Student: What surface does this minibinder cover on its target, a YkgJ family cysteine cluster protein from Chloroflexota?

The target sequence is: MMAATPDLITDLETIKRLATARRDEFEVMRYMLELNDDLSDAEIDRMVEDVAQPVIAAIDCTTCANCCRSLDVYLTPEDAERLASGIHVPVEALLDAVIDREAAEAEGEWGRFRAKPCAFLRGKLCSVYAYRPESCRTYPVFTPDFRWTLEDTIEGAAICPIIYNVLDRLVPLVDRL

The 63-residue starting binder is: NNMTFTELEQEISDFLSDPKELERRIRKKKDEGEFPGMFKTPEGMIEVLKTVLAELKEEKANQ

Modelled complex:
């Protein structure tokens, strides 16, 4: 690893405990960023991307899968078509078996997987990895507009080692602003 | 009382129809020089939130 990120915490029980204990500290960081008039949204996003890139590179999601067990997965009609094509079923079979349209529409979304843990999870690996919905492919998302979405990001710190370690590294940087 | 940060935010949100109003009230206090040095710590921000909540309760009582 080119960047020095030696103290990453990837143990799921540890990050759950630490993120819970540090919730108020992360909320203070959110307020400090929201109240900051010296940096633009883009400058804050750049700082966050610089912190996040080495953490994302160092943590192998194929050894974790906690988001697949824990999160609601929302998807688009295009996501559903790609998945259906990739696993060689009609999209109607996905709608019948694994996609909840009604629950998703109640939240303003097109579709959501019915099952939690995800029906495609096999051990710690996604059985449809190449055809994942876009939201699975990009999670966790830190930017754009990090300071305005951080309230939601903080909720993920107890679940995702990437989120926890990024927030942990941001605290001292934000404190210096 | 020993309300958590999140409990304070939730109680404040029950008084507000605009979710951005809490930020605006906090920004006004900061710009006016209230609570110097307290916006960077959980303990300090808890006191800011308690003050906002007390103000909202007073405003409601005067309506």
């Amino acid at each position: 690893m080119m960047a020095a990120t030696p103290d990453l915490i990837t143990d799921l029980e540890t990050i759950k405990r630490l993120a819970t204990a540090r919730r108020d500290e992360f909320e203070v960081m959110r307020y400090m960023l929201e109240l900051n008039d010296d940096l633009s949204d883009a400058e804050i996003d750049r700082m966050v991307e610089d912190v996040a890139q080495p953490v994302i590179a160092a943590i192998d999601c194929t050894t974790c899968a906690n988001c697949c067990r824990s999160l609601d997965v929302y998807l688009t009609p295009e996501d559903a078509e790609r998945l259906a094509s990739g696993i060689h079923v009609p999209v109607e079979a996905l709608l019948d078996a694994v996609i909840d349209r009604e629950a998703a529409e109640a939240e303003g979304e097109w579709g959501r997987f019915r099952a939690k843990p995800c029906a495609f999870l096999r051990g710690k690996l996604c059985s449809v990895y190449a055809y994942r919905p876009e939201s699975c492919r990009t999670y966790p998302v830190f930017t754009p507009d990090f300071r305005w979405t951080l309230e939601d990001t903080i909720e993920g710190a107890a679940i995702c080692p990437i989120i926890y370690n990024v927030l942990d590294r941001l605290v001292p940087l934000v404190d210096r602003l | 009382n020993n309300m958590t940060f999140t409990e304070l935010e939730q109680e404040i949100s029950d008084f507000l129809s605009d979710p951005k109003e809490l930020e605006r009230r906090i920004r006004k206090k900061k710009d006016e020089g209230e609570f110097p040095g307290m916006f960077k710590t959980p303990e300090g921000m808890i006191e800011v939130l308690k003050t906002v909540l007390a103000e909202l309760k007073e405003e409601k009582a005067n309506q």

Tutor: A mostly helical patch. Target Val28, Tyr31, Met32 and Leu35 offer nonpolar surface among the charged Arg23, Asp24, Glu27, Arg30, Glu34 and Asp37, and the site extends to Trp148 and Asp175. All structures and outcomes here are computed, not measured.

Student: The first step combines E9D and D31K. Binder Glu9, in helix 1, salt-bridges target Arg30, hydrogen-bonds to and rests against Tyr31, and lies near Glu27. Binder Asp31, in helix 2, is near target Asp37. Is the pair favorable or unfavorable?

Tutor: Unfavorable, by prediction. No reliable bound arrangement emerges, and this step cannot separate the two replacements.

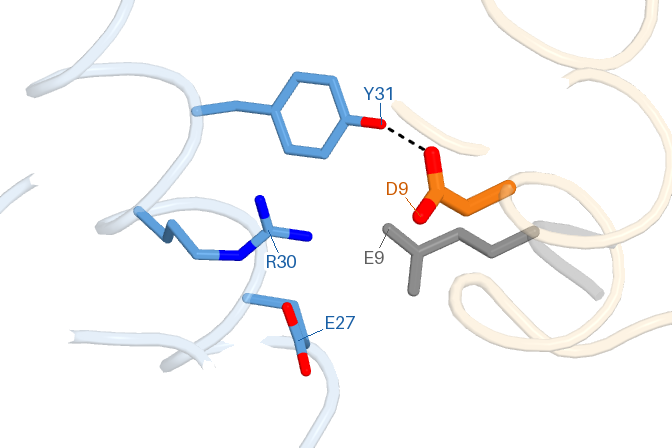
E9D is shown by target Glu27, Arg30 and Tyr31, with the old side chain gray, the new one orange and target residues blue. Each close-up shows one of several predicted models, with close polar atoms joined by dashes; some don't hold up in repeat predictions, and the text doesn't count them.

Student: True or false: E9D alone, changing that same partner of target Arg30, would favor binding.

Tutor: False; it is predicted to disfavor binding, and the binder's placement is uncertain. Aspartate keeps the charge but is one carbon shorter, so it may reach its partners less easily in this design.

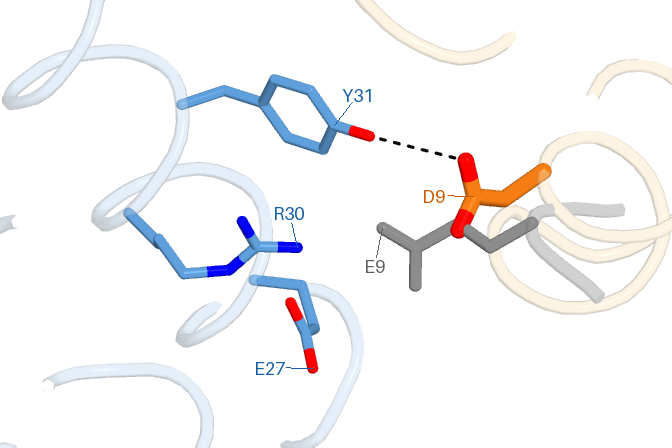
E9D is shown with target Glu27, Arg30 and Tyr31.

Student: Binder Leu49, in helix 3, has no consistent target contact. Is binding better with L49Y?

Tutor: No, it is predicted to be worse, with no dependable complex. The contacts don't explain why. The start remains the running best.

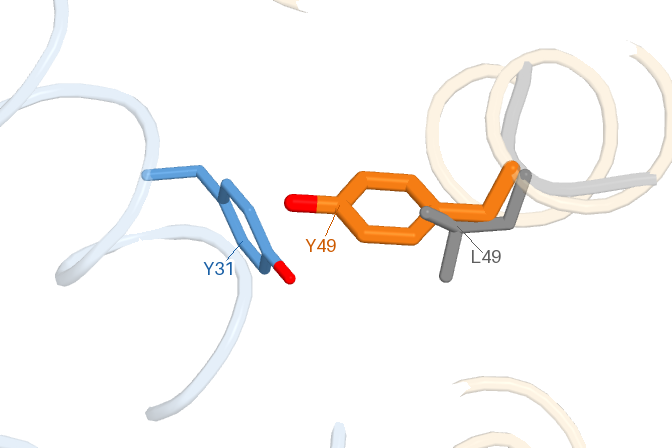
L49Y is overlaid on the earlier design's pose, beside target Tyr31.

Student: Binder Lys40, in a loop, leans on target Met32 and hydrogen-bonds to the Asp175 backbone. Is K40R favorable or unfavorable?

Tutor: Favorable in the prediction, so it joins the running best. Arginine keeps both contacts and adds a salt bridge to target Asp175. Its broad guanidinium group can probably engage backbone and carboxylate together.

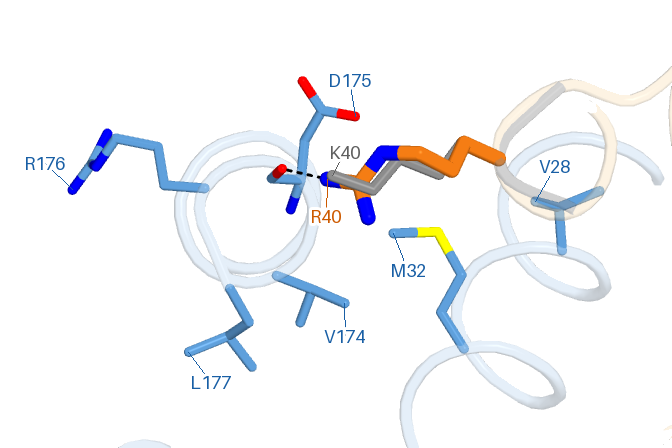
K40R is shown with target residues including Met32 and Asp175.

Student: Binder Glu9 still meets target Arg30 and Tyr31. True or false: E9D would favor binding in this new running best.

Tutor: False; predicted binding is far worse. Aspartate keeps the hydrogen bond to target Tyr31 but loses the packing there and the Arg30 salt bridge. Those losses seem to outweigh a new backbone hydrogen bond between binder Phe5 and target Asp24.

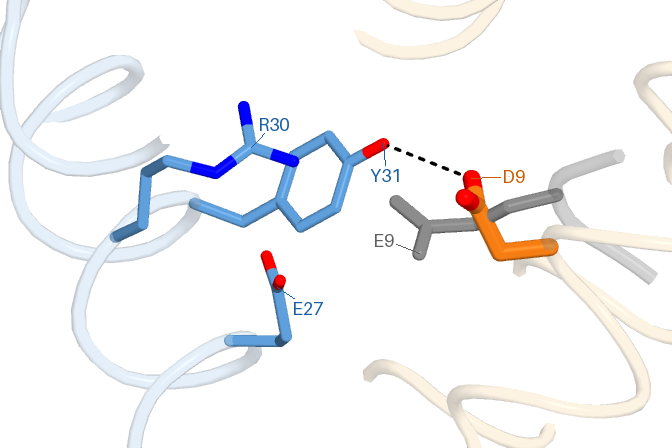
E9D appears beside target Glu27, Arg30 and Tyr31.

Student: Is binding better with R40I, where the binder's arginine holds target Met32 and Asp175?

Tutor: No, it is computed to be far worse, without a convincing placement. Isoleucine's short, uncharged side chain cannot make either polar link to target Asp175, which is the likely cost.

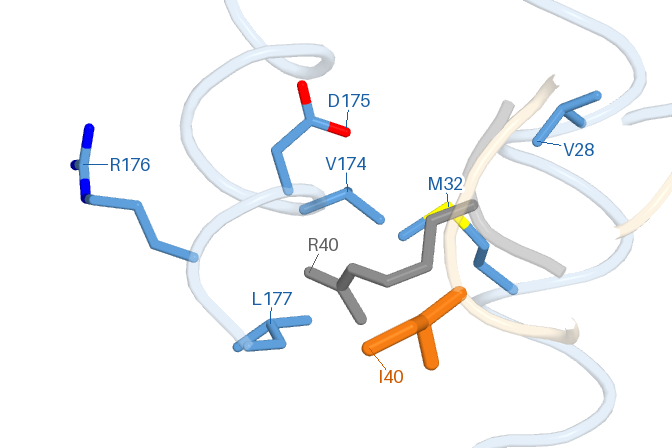
R40I is shown with target residues including Met32 and Asp175.

Student: Binder Ile26, in helix 2, sits against target Tyr31 and Leu35. Is I26W favorable or unfavorable?

Tutor: Strongly unfavorable, as modelled. The binder finds no clear position, perhaps because the indole is too bulky for this space.

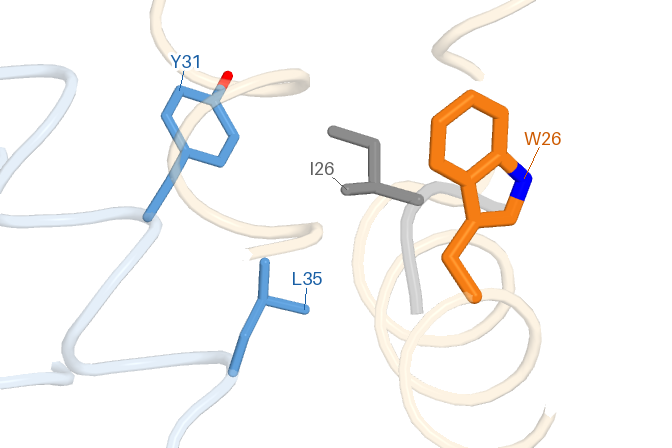
I26W is overlaid on the earlier pose, with target Tyr31 and Leu35.

Student: Binder Phe5, in helix 1, contacts target Asp24, Glu27, Val28 and Tyr31. Binder Arg27, in helix 2, touches target Leu35, salt-bridges Asp37 and hydrogen-bonds to the Glu34 backbone. True or false: F5R with R27I would favor binding.

Tutor: False; binding is expected to be much worse, and the complex is uncertain. Losing aromatic packing, polar links or both could be responsible.

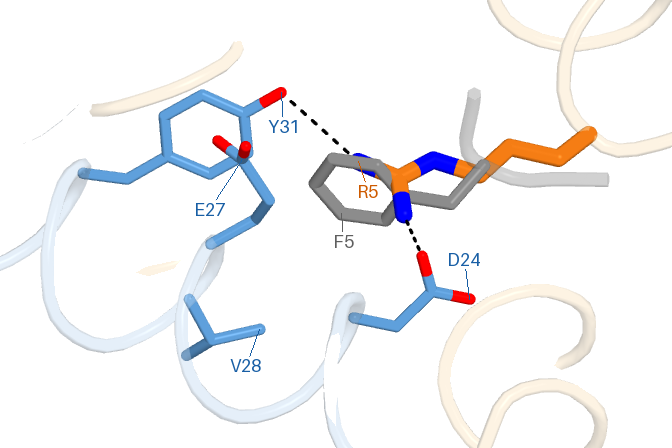
F5R is shown with target Asp24, Glu27, Val28 and Tyr31.

Student: Binder Met3 is a loop residue without lasting target contact. Is binding better with M3Y?

Tutor: No, worse by prediction. Tyrosine makes no lasting contact either. Binder Thr6 gains a backbone hydrogen bond to target Asp24, while binder Glu9 stops resting against target Tyr31, so the effect may be indirect.

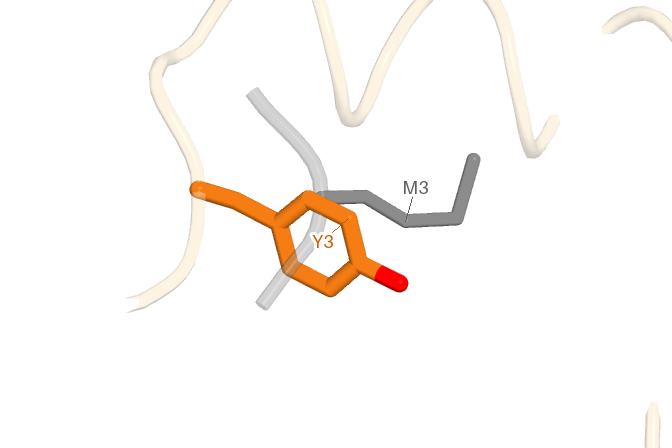
M3Y is shown with no target residue near enough to draw.

Student: Binder Phe39, in a loop, only grazes target Val28, Met32 and Leu35. Is F39R favorable or unfavorable?

Tutor: Very unfavorable in the prediction, with no trustworthy pose. A charge probably suits these nonpolar neighbors poorly, and the ring may also support the binder's own loop.

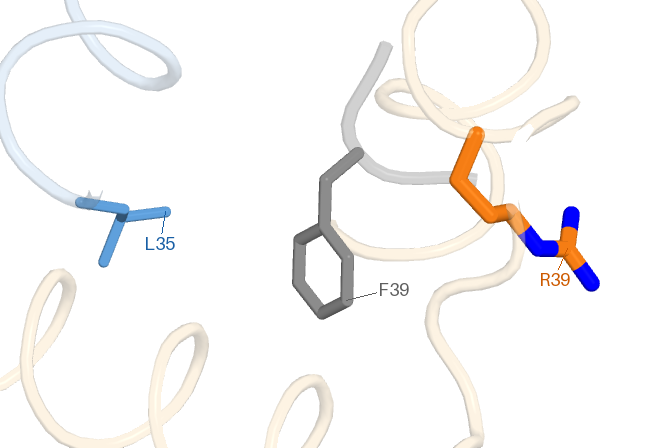
F39R is shown beside target Leu35.

Student: Binder Arg27 meets target Glu34, Leu35 and Asp37, and binder Arg40 meets target Met32 and Asp175. True or false: R27L with R40Y would favor binding.

Tutor: False; modelled binding is far worse and the placement unresolved. Neither replacement can form its arginine's salt bridge, a plausible cause, though their shares are unknown.

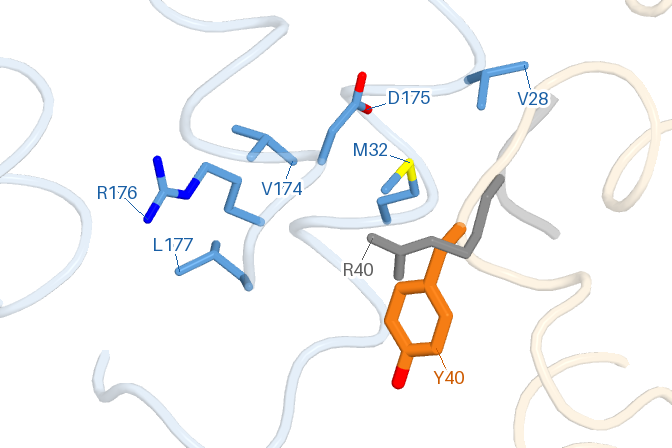
R40Y is shown with target residues including Met32 and Asp175.

Student: Binder Phe5 lies against target Asp24, Glu27, Val28 and Tyr31. Binder Glu23, in helix 2, touches target Trp148 near the like-charged Glu34. Is binding better with F5Y and E23S?

Tutor: No, it is predicted to be much worse, with no settled complex. The added hydroxyl may crowd the ring's site, or serine may be too small to cover target Trp148.

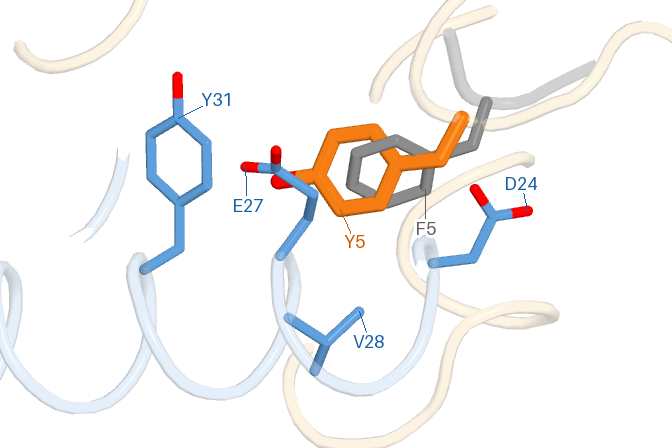
F5Y is shown with target Asp24, Glu27, Val28 and Tyr31.

Student: Binder Ile46, in helix 3, makes no regular target contact. Is I46K favorable or unfavorable?

Tutor: Favorable, as computed, and it is carried forward with K40R. Lysine salt-bridges target Asp24, likely helping by giving that acid a complementary charge. Binder Thr6 also gains a hydrogen bond to target Arg23, and binder Leu49 now meets target Tyr31.

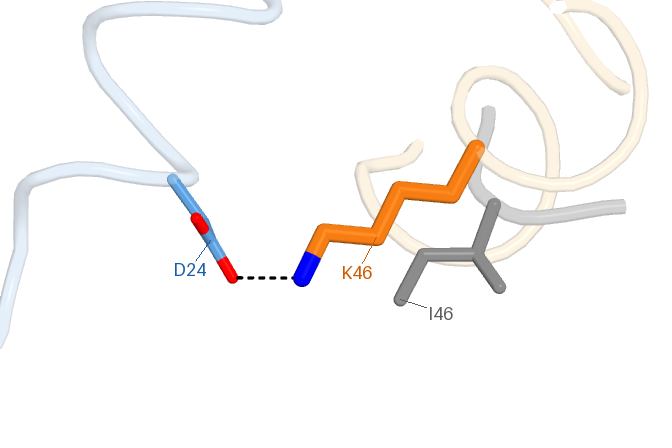
I46K is shown beside target Asp24.

Student: Binder Glu9 now bonds with target Arg30 and Tyr31 near the acidic Glu27 and Glu151, while binder Glu23 touches target Trp148. True or false: E9D with E23L would favor binding.

Tutor: True, by prediction, and both enter the running best. Here the aspartate keeps the salt bridge and hydrogen bond. Leucine nestles against target Tyr31, Glu34, Leu35 and Trp148, and binder Lys20 also reaches target Trp148, although binder Arg27 loses its bridge to target Asp37. Wider nonpolar contact may explain the gain, but no variant isolates E23L.

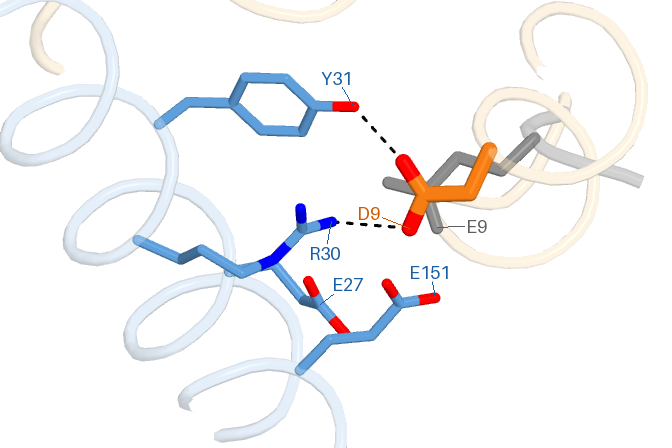
E9D is shown with target Glu27, Arg30, Tyr31 and Glu151.

Student: Binder Asp9 pairs with target Arg30 and Tyr31, with those acids nearby. Is binding better with D9K?

Tutor: No, far worse in the prediction. Lysine salt-bridges target Glu151, but loses the Tyr31 hydrogen bond and faces Arg30 with a like charge. Complementing target Arg30 apparently matters more than complementing the acids.

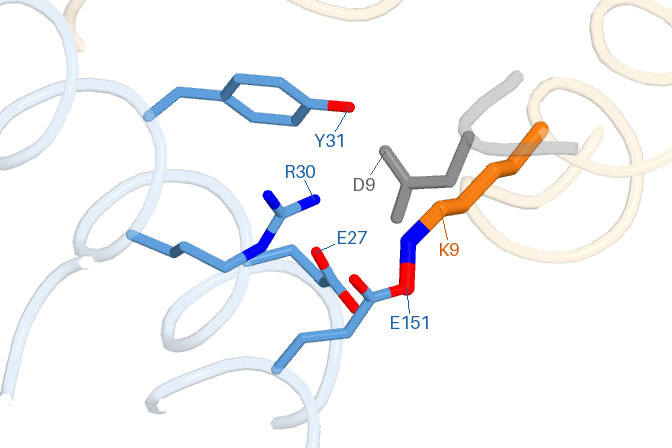
D9K is shown with target Glu27, Arg30, Tyr31 and Glu151.

Student: Binder Met45, in helix 3, lies across target Tyr31 and Leu35. Is M45I favorable or unfavorable?

Tutor: Strongly unfavorable, as modelled. Isoleucine touches target Met32 instead, and binder Thr6 loses its hydrogen bond to target Arg23. A shorter, branched side chain probably cannot follow methionine's flexible path.

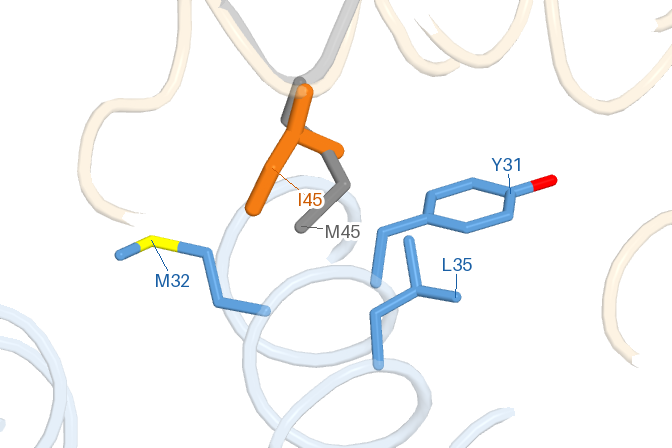
M45I is shown with target Tyr31, Met32 and Leu35, the old binder overlaid on the new pose.

Student: Binder Ile26 now touches only target Leu35. True or false: I26V would favor binding.

Tutor: False; predicted binding is about the same, so isoleucine stays. Valine still reaches target Leu35, suggesting that the extra carbon adds little.

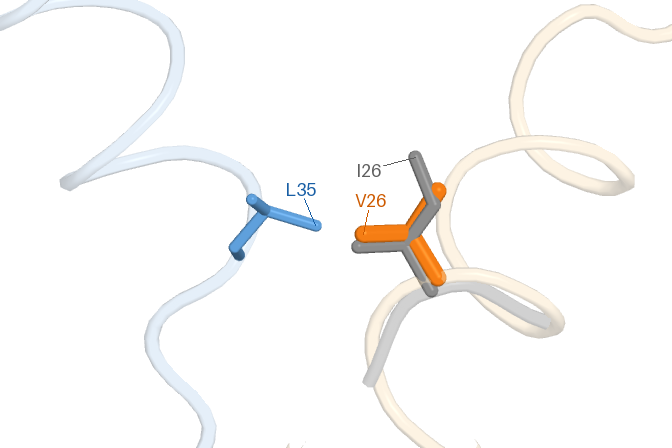
I26V is shown beside target Leu35.

Student: Binder Leu49 now rests on target Tyr31. Is binding better with L49Y here?

Tutor: No, it is expected to be about the same, and leucine stays. Tyrosine contacts target Tyr31 and Leu35, but binder Leu23 loses touch with target Tyr31 and Glu34. The gains and losses may cancel.

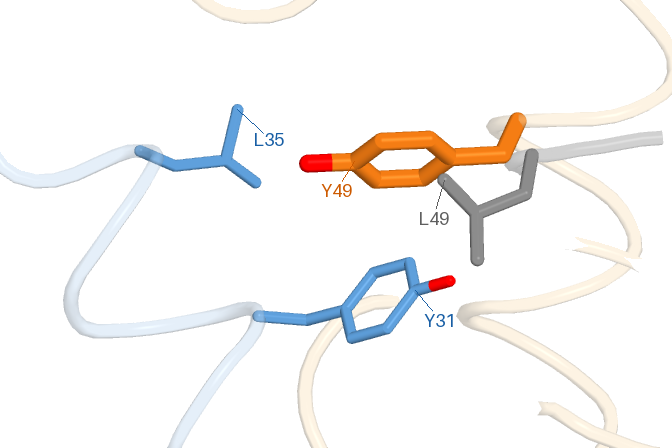
L49Y is shown with target Tyr31 and Leu35.

Student: Binder Pro42, in helix 3, fits against target Asp24 and Val28. Is P42W favorable or unfavorable?

Tutor: Very unfavorable by prediction, leaving no credible placement. Tryptophan likely needs more room than this close approach allows, and proline may also help shape the helix.

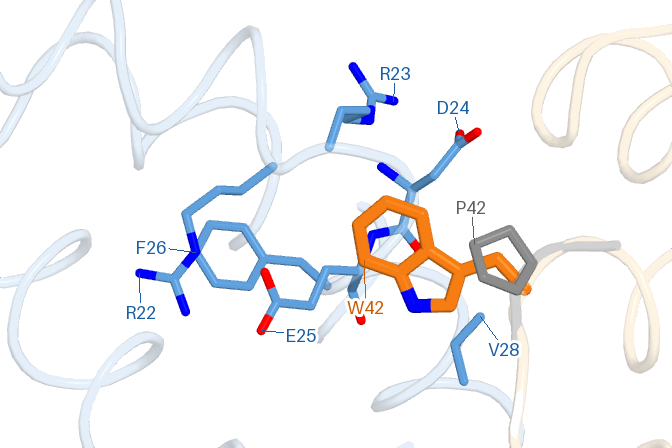
P42W is overlaid on the earlier pose, with target residues including Arg23, Asp24 and Val28.

Student: Which design is best overall?

Tutor: The one carrying E9D, E23L, K40R and I46K. It is predicted to bind far better than the start, with a confidently modelled interface.

Its sequence is: NNMTFTELDQEISDFLSDPKELLRRIRKKKDEGEFPGMFRTPEGMKEVLKTVLAELKEEKANQ

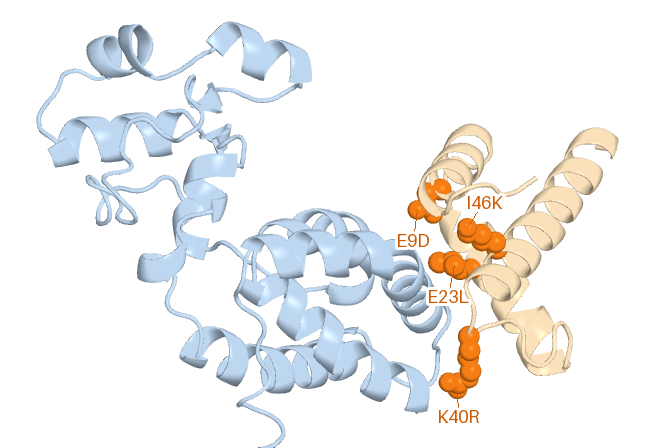
The final complex shows the target in pale blue and the binder in pale orange, with side chains that differ from the start as orange spheres.

Student: So what does this target want from a binder?

Tutor: The predictions favor a fitted nonpolar cover over target Val28, Tyr31, Leu35 and Trp148. The binder supplies it with aromatic Phe5 and Phe39, compact Pro42, flexible Met45, Leu23, and isoleucine or valine at position 26.

Around that cover, they favor complementary charges: binder Arg40 for target Asp175, binder Lys46 for target Asp24, and an acid at binder position 9 for target Arg30 and Tyr31. The acid's length depends on context, since aspartate fares worse as a lone replacement but keeps both bonds in the design that also has Leu23 and Lys46.

On the binder, the predictions disfavor tryptophan at 26 or 42, isoleucine at 40 or 45, arginine at 39 beside the nonpolar patch, and lysine at 9 facing target Arg30.